Student: How does a small protein grip a surface where greasy side chains sit among lysines and arginines? The target is the ribonuclease P protein component from Ignavibacteria, and the binder has 92 residues.

Target: MKQFGLSTVEKLKRRNEIKKVISFGTTIFSADKKIKAIYFVEENQEKTAVKITPAVFKKLGCAVWRNRIKRLIRESYRLNKHELILKSTRKKKDLKIIFSPQNINEKTNKHVKLDEILPGMLDVINKIKEKI

Starting binder: SEEERAFKIAKNIVEGLIENGVPLQKSFEEAGERKILELDIPFTDEDGKKYQILSVRKDGDNFTVKYLLEGVEDTVTFSEKDYDKLIDAAFD

Co-folded model of the target and the binder:
């Protein structure tokens, strides 16, 4: 079984679930103000999953730029998801998380690199881990 | 057209609310019987125009948002159903 990337179980894909998270989730911001996360927590005694998706407003840049931001967010999460998933399982919590860039757009950050995204991603992942 | 302008303003308002951590449905759920949220949310749209969201009033299934656009006060009204559409428009 492949262990690379985000599996289907880890992807938040359903439109109604994404809108539920946007509408009812808790919003947090990274200390560097470059990442926003909206998360929704449910108890689940039988199975747990952590599902994530990047979300990037259309207004922030062209499709190529937005897709690069999404890839950097997914990579940052993939590299740092282990502790969150372990705690989610231990605490019997289902998590749905939307990650978005904050104070970043194509005009100000045309060539975004992983080191610009990763610290904010680590910070919000840790904040979510502390809250569950 | 005026309808297109109103839709774009409403979309920009919804984006500003989400961007600043104010999901309307959760906010009014937490407000209990209060029908108005007093806010002070500045943001800038894609054209560089400056908004400030002042308040949101809920009246049945409708939200009425009072805002400044380039310093000029105005309102826009949208339903809960329109809010769902505006979220979809913001991300795709």

Tutor: It has to cover nonpolar patches while accommodating the charges. Initially, binder I18, I87, A90 and F91 gather around target I22 and F57, while Q25, K26 and E29 meet target F24. Binder acids pair with target R15, K19 and K59. Nothing here is measured: structures and binding effects are all model predictions.

Student: What happens with E15D, Q25V and D92E together?

Tutor: The predicted effect is negative, with no reliable bound arrangement. Originally, binder E15 pairs with target K59, Q25 rests against target S23 and F24, and D92 has a backbone hydrogen bond to target K58. A shorter acid might miss K59, but no single mutation can be blamed.

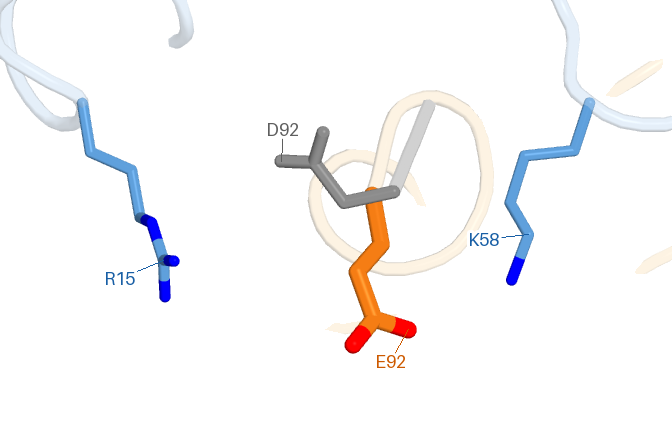
D92E near target R15 and K58, with the old side chain gray, the new one orange and target residues blue. These views use one predicted model apiece and draw its polar contacts as dashes; the text goes by what most predictions agree on, which may be fewer bonds.

Student: And A89Y?

Tutor: It is predicted to be tolerated. Alanine in helix 3 has a backbone hydrogen bond to target K58, which tyrosine only grazes. Binder I87 gains contact with target K19, perhaps compensating. The starting design remains the current lead.

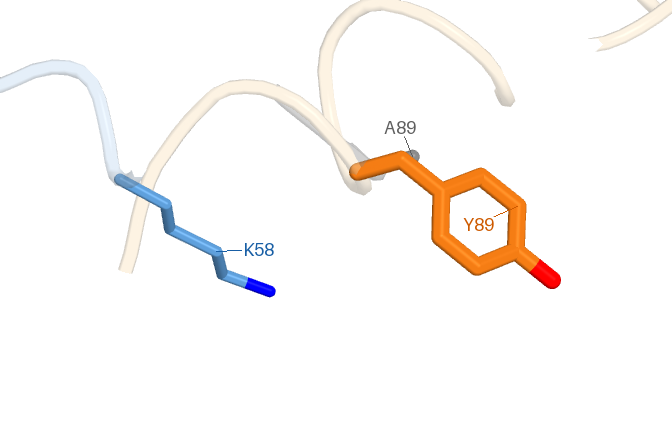
A89Y beside target K58.

Student: What about G21S, E29Y and D84K?

Tutor: The combination is predicted to be severely damaging, leaving the binder's placement uncertain. Before, binder G21 skims target T27 and F29, E29 touches target F24, and D84 lies near target K19. Lysine beside lysine could repel, though these mutations cannot be separated.

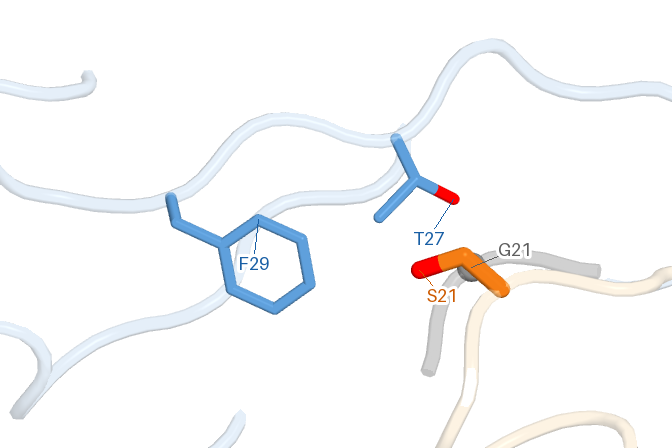
G21S with target T27 and F29.

Student: How does Q25S fare?

Tutor: It is level with the current lead by the score. Serine in helix 2 keeps glutamine's contacts with target S23 and F24, suggesting that the long amide is dispensable.

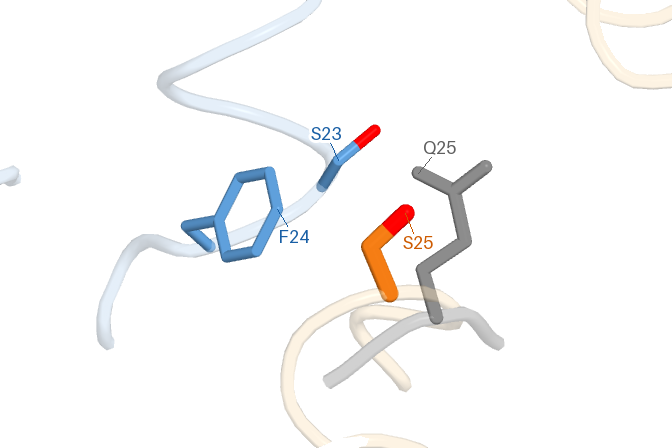
Q25S beside target S23 and F24.

Student: And F91L?

Tutor: The predicted effect is neutral. The helix 3 phenylalanine spans target I22, A55, V56 and F57, whereas leucine reaches only F57. Binder D88 adds a backbone hydrogen bond to target R15, which may offset the lost coverage. F91 stays.

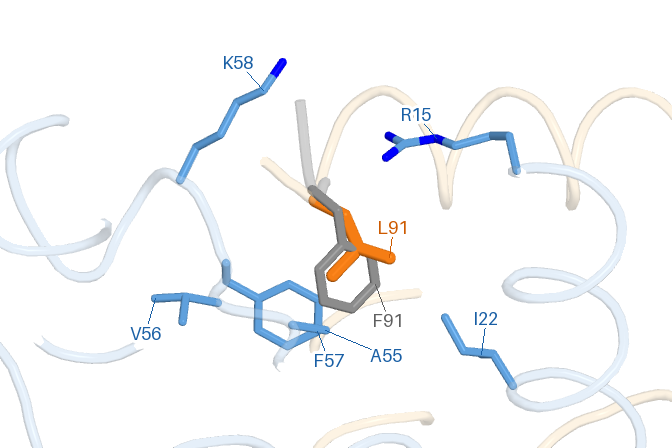
F91L among target R15, I22, A55, V56, F57 and K58.

Student: What comes of I18S, N20D and E46G?

Tutor: That is expected to be a much weaker binder, without a dependable docked structure. In the current lead, I18 lies against target I22 and F57, N20 brushes target F29, and E46 touches target K59. Losing isoleucine's nonpolar bulk is a plausible cause, but is not isolated.

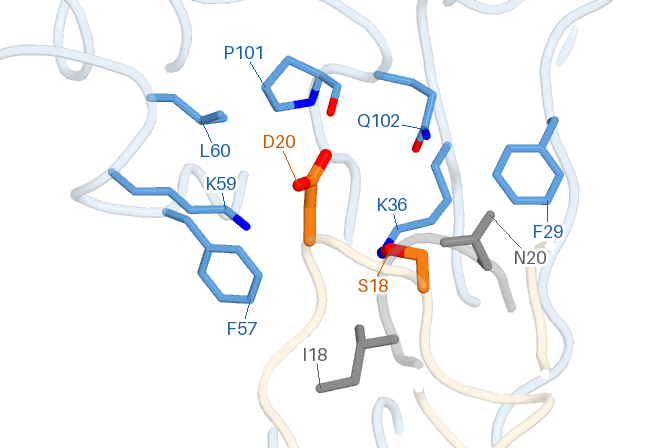
I18S and N20D with target F29, K36, F57, K59, L60, P101 and Q102.

Student: What does A90W do?

Tutor: It is inferior by the score. Alanine in helix 3 sits against target F57 and shares a backbone hydrogen bond with target K58. Tryptophan touches F57 and target A55 but loses that bond. Binder F91 also leaves target V56 and F57 for the target's I18, so the indole apparently displaces its neighbour.

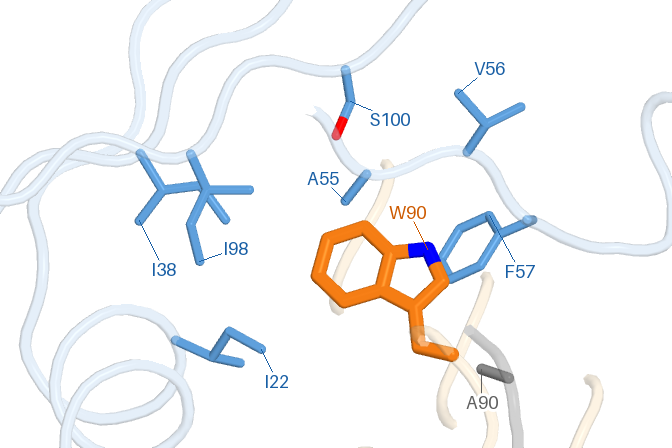
A90W among target I22, I38, A55, V56, F57, I98 and S100.

Student: And F91Y?

Tutor: This is predicted to be strongly advantageous and becomes the current lead. Tyrosine touches the same target residues as phenylalanine: I22, A55, V56 and F57. Its hydroxyl might suit the polar edge of that patch, but no new hydrogen bond appears, so the contacts leave the gain unexplained.

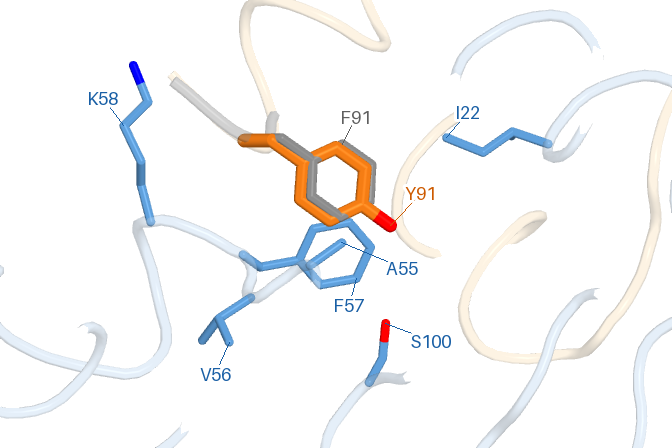
F91Y with target I22, A55, V56, F57, K58 and S100.

Student: Next is D88R.

Tutor: It is predicted to be tolerated, though not adopted. The helix 3 aspartate forms salt bridges with target R15 and K19. Arginine gives them up and lies against R15, like charge beside like. Perhaps water screens these charges enough that pairing them adds little.

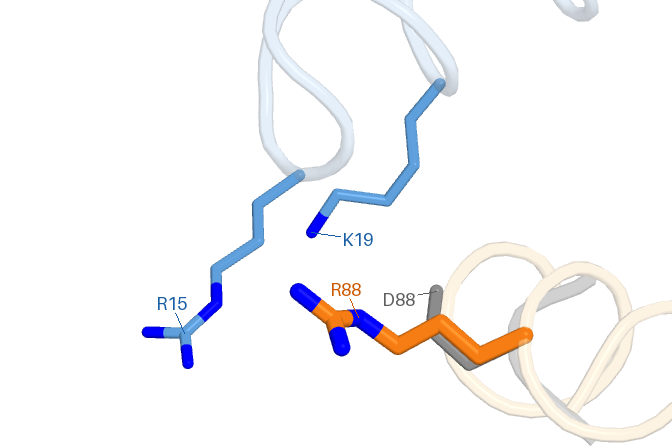
D88R near target R15 and K19.

Student: What about A90K?

Tutor: The predicted effect is strongly negative. Lysine scarcely reaches target F57 and loses the backbone bond to target K58. Binder I18 also lets go of F57, and Y91 of target V56, despite added contacts from helix 2. A long, charged side chain seems to disrupt this nonpolar cluster.

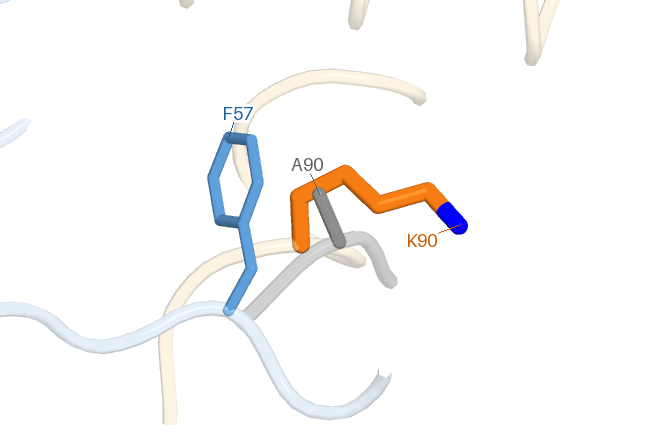
A90K beside target F57.

Student: And E46V?

Tutor: The score shows no real difference, so E46 stays. Both glutamate and valine in this loop touch target K59. The glutamate has no salt bridge there, which may be why its charge is expendable.

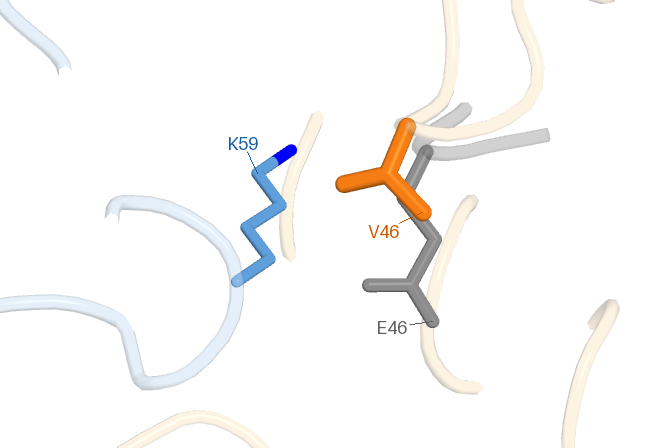
E46V next to target K59.

Student: How about A90N?

Tutor: It is far inferior by the score. Asparagine retains alanine's contact with target F57 and backbone bond to target K58, and binder D92 even gains salt bridges with target R66 and K70. The contacts do not explain the drop. Possibly a larger, polar group fits poorly where a methyl sits.

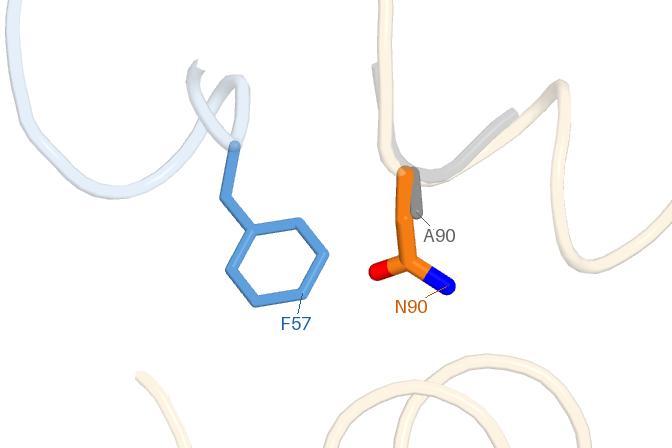
A90N against target F57.

Student: What happens with Y91I?

Tutor: Binding is expected to be weaker. Isoleucine keeps target A55 and F57 but loses tyrosine's reach to I22 and V56. It adds a backbone hydrogen bond to target R15, and binder D92 finds target V56 and R66, yet these apparently cannot replace the phenolic ring.

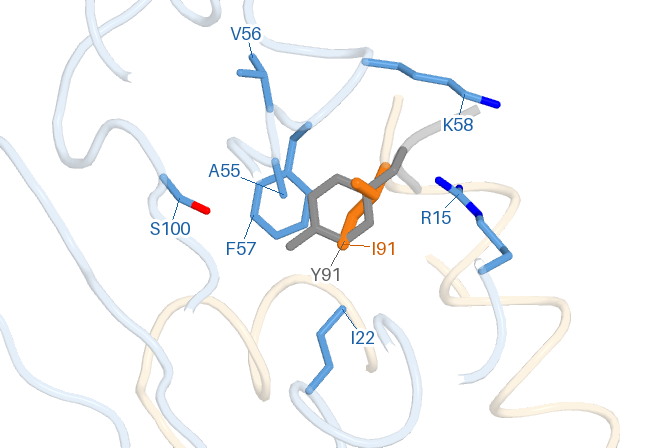
Y91I among target R15, I22, A55, V56, F57, K58 and S100.

Student: And I18V?

Tutor: That is predicted to be damaging. Valine in helix 1 preserves the contacts with target I22 and F57 and the backbone hydrogen bond to target K36. With the partners unchanged, I can only infer that the missing carbon loosens the fit.

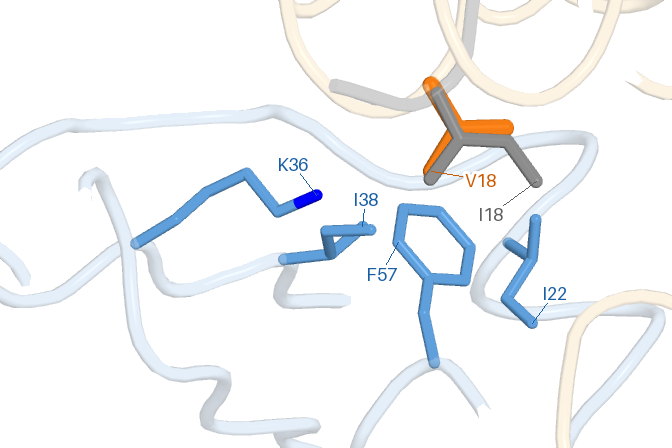
I18V with target I22, K36, I38 and F57.

Student: What about G21A, E29D and E46D together?

Tutor: The predicted effect is negative. Alanine in the loop makes fuller contact with target T27 and F29 than glycine, binder D29 largely withdraws from target F24, and D46 still touches target K59. Either the lost reach or the lost glycine flexibility could matter; this round cannot distinguish them.

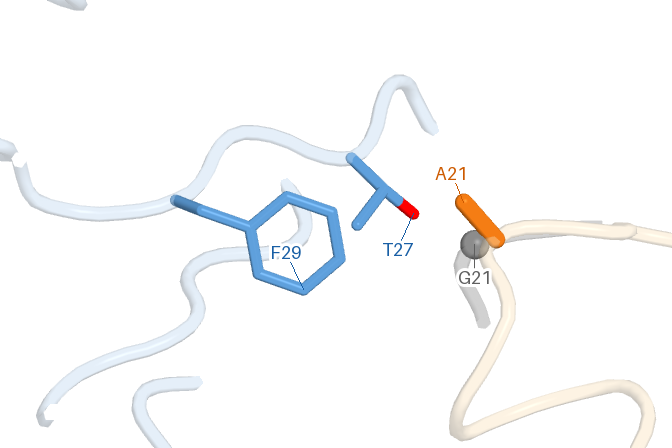
G21A beside target T27 and F29.

Student: And P23A?

Tutor: It is superior by the score and becomes the current lead. Alanine, like proline, touches target S23, and binder Q25 now forms a backbone-to-backbone hydrogen bond with that serine. Removing proline's ring probably lets the loop settle into a better geometry.

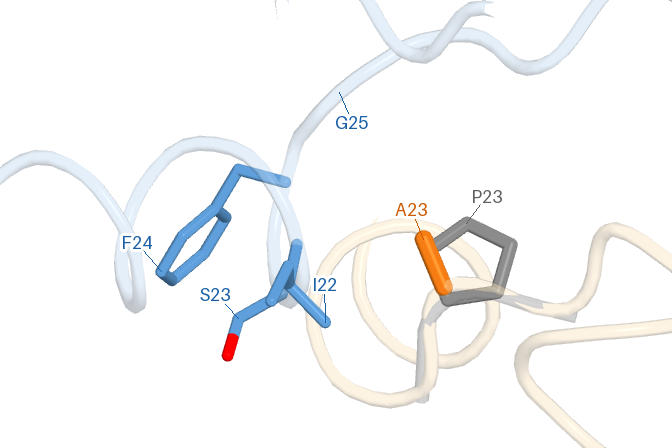
P23A near target I22, S23, F24 and G25.

Student: What do Q25L, D82E and D84H give?

Tutor: An expected stronger binder, and all three carry forward. Leucine keeps glutamine's backbone bond to target S23 and its contacts with S23 and F24, while binder A23 now reaches F24 too. Binder H84 touches target K19, as aspartate does, and neither acid at 82 has a lasting target contact. Leucine may suit the aromatic surface, but the credit belongs to the set.

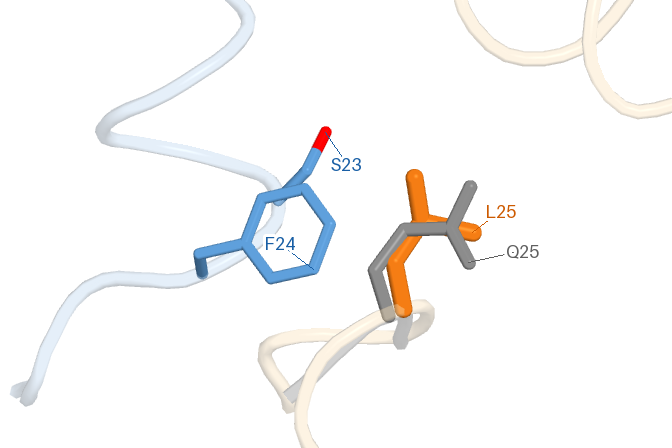
Q25L against target S23 and F24.

Student: How does A90P fare?

Tutor: It is predicted to be damaging. Proline keeps the contact with target F57 and the backbone bond to target K58, and binder A89 gains a bond to K58. However, binder H84 and D88 lose their packing against target K19, and E46 leaves target K59. Proline's ring may distort helix 3.

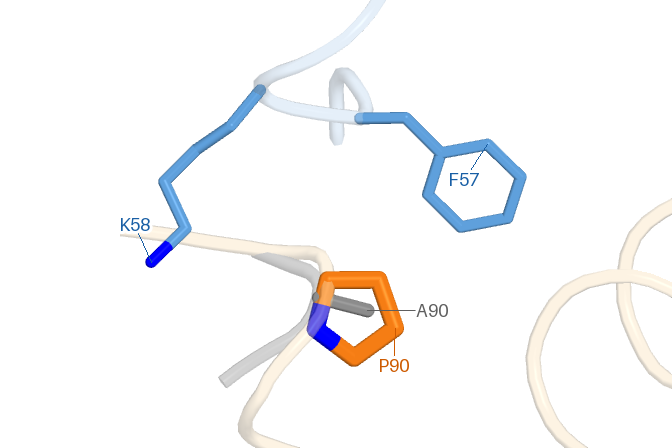
A90P with target F57 and K58.

Student: And E15G, I18F and Y91W?

Tutor: Together they are far inferior by the score, with no trustworthy model of the complex. Glycine cannot make binder E15's salt bridge to target K59, and the larger rings replace I18 and Y91, which both meet target I22 and F57. Crowding is plausible, but each mutation's share is unknown.

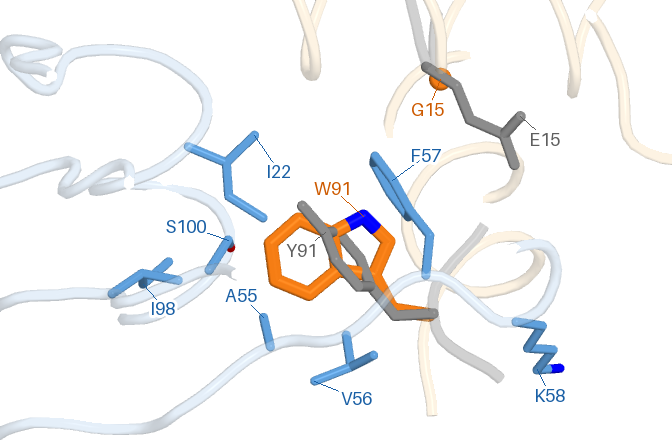
Y91W and E15G with target I22, A55, V56, F57, K58, I98 and S100.

Student: Which design is best overall, and what does this target want?

Tutor: The one carrying P23A, Q25L, D82E, D84H and F91Y. It is expected to be a much stronger binder than the start, and its interface is predicted with confidence.

Final binder: SEEERAFKIAKNIVEGLIENGVALLKSFEEAGERKILELDIPFTDEDGKKYQILSVRKDGDNFTVKYLLEGVEDTVTFSEKEYHKLIDAAYD

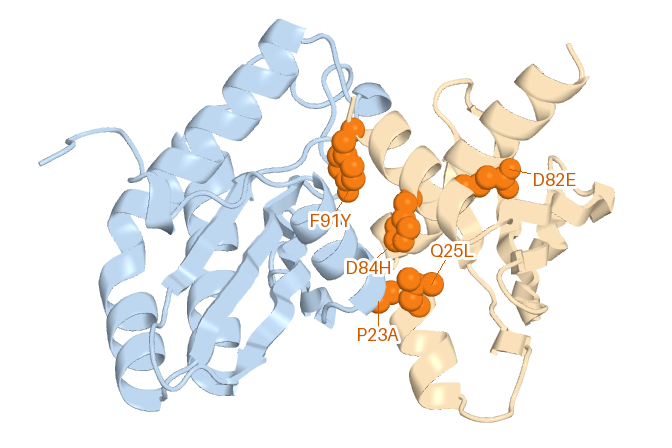
The whole final complex, with the target pale blue, the binder pale orange and side chains differing from the start as orange spheres.

Tutor: The predictions favor a closely fitted cluster around target I22 and F57: tyrosine at binder position 91, isoleucine over valine at 18, and alanine at 90, where every larger replacement fares worse. Beside target S23 and F24, they favor alanine over proline at binder position 23, with backbone hydrogen bonds from 25 and 26 to S23. Leucine fits at 25, though its own benefit is unproven.

Binder E15 and E19 pair with target K59, and D88 and D92 with target R15, but charge pairing is not always decisive: binder positions 46 and 88 tolerate losing their acids. The predictions argue against bulk, charge or polarity at 90, trimming I18, and trading Y91 for isoleucine, even when new salt bridges appear elsewhere.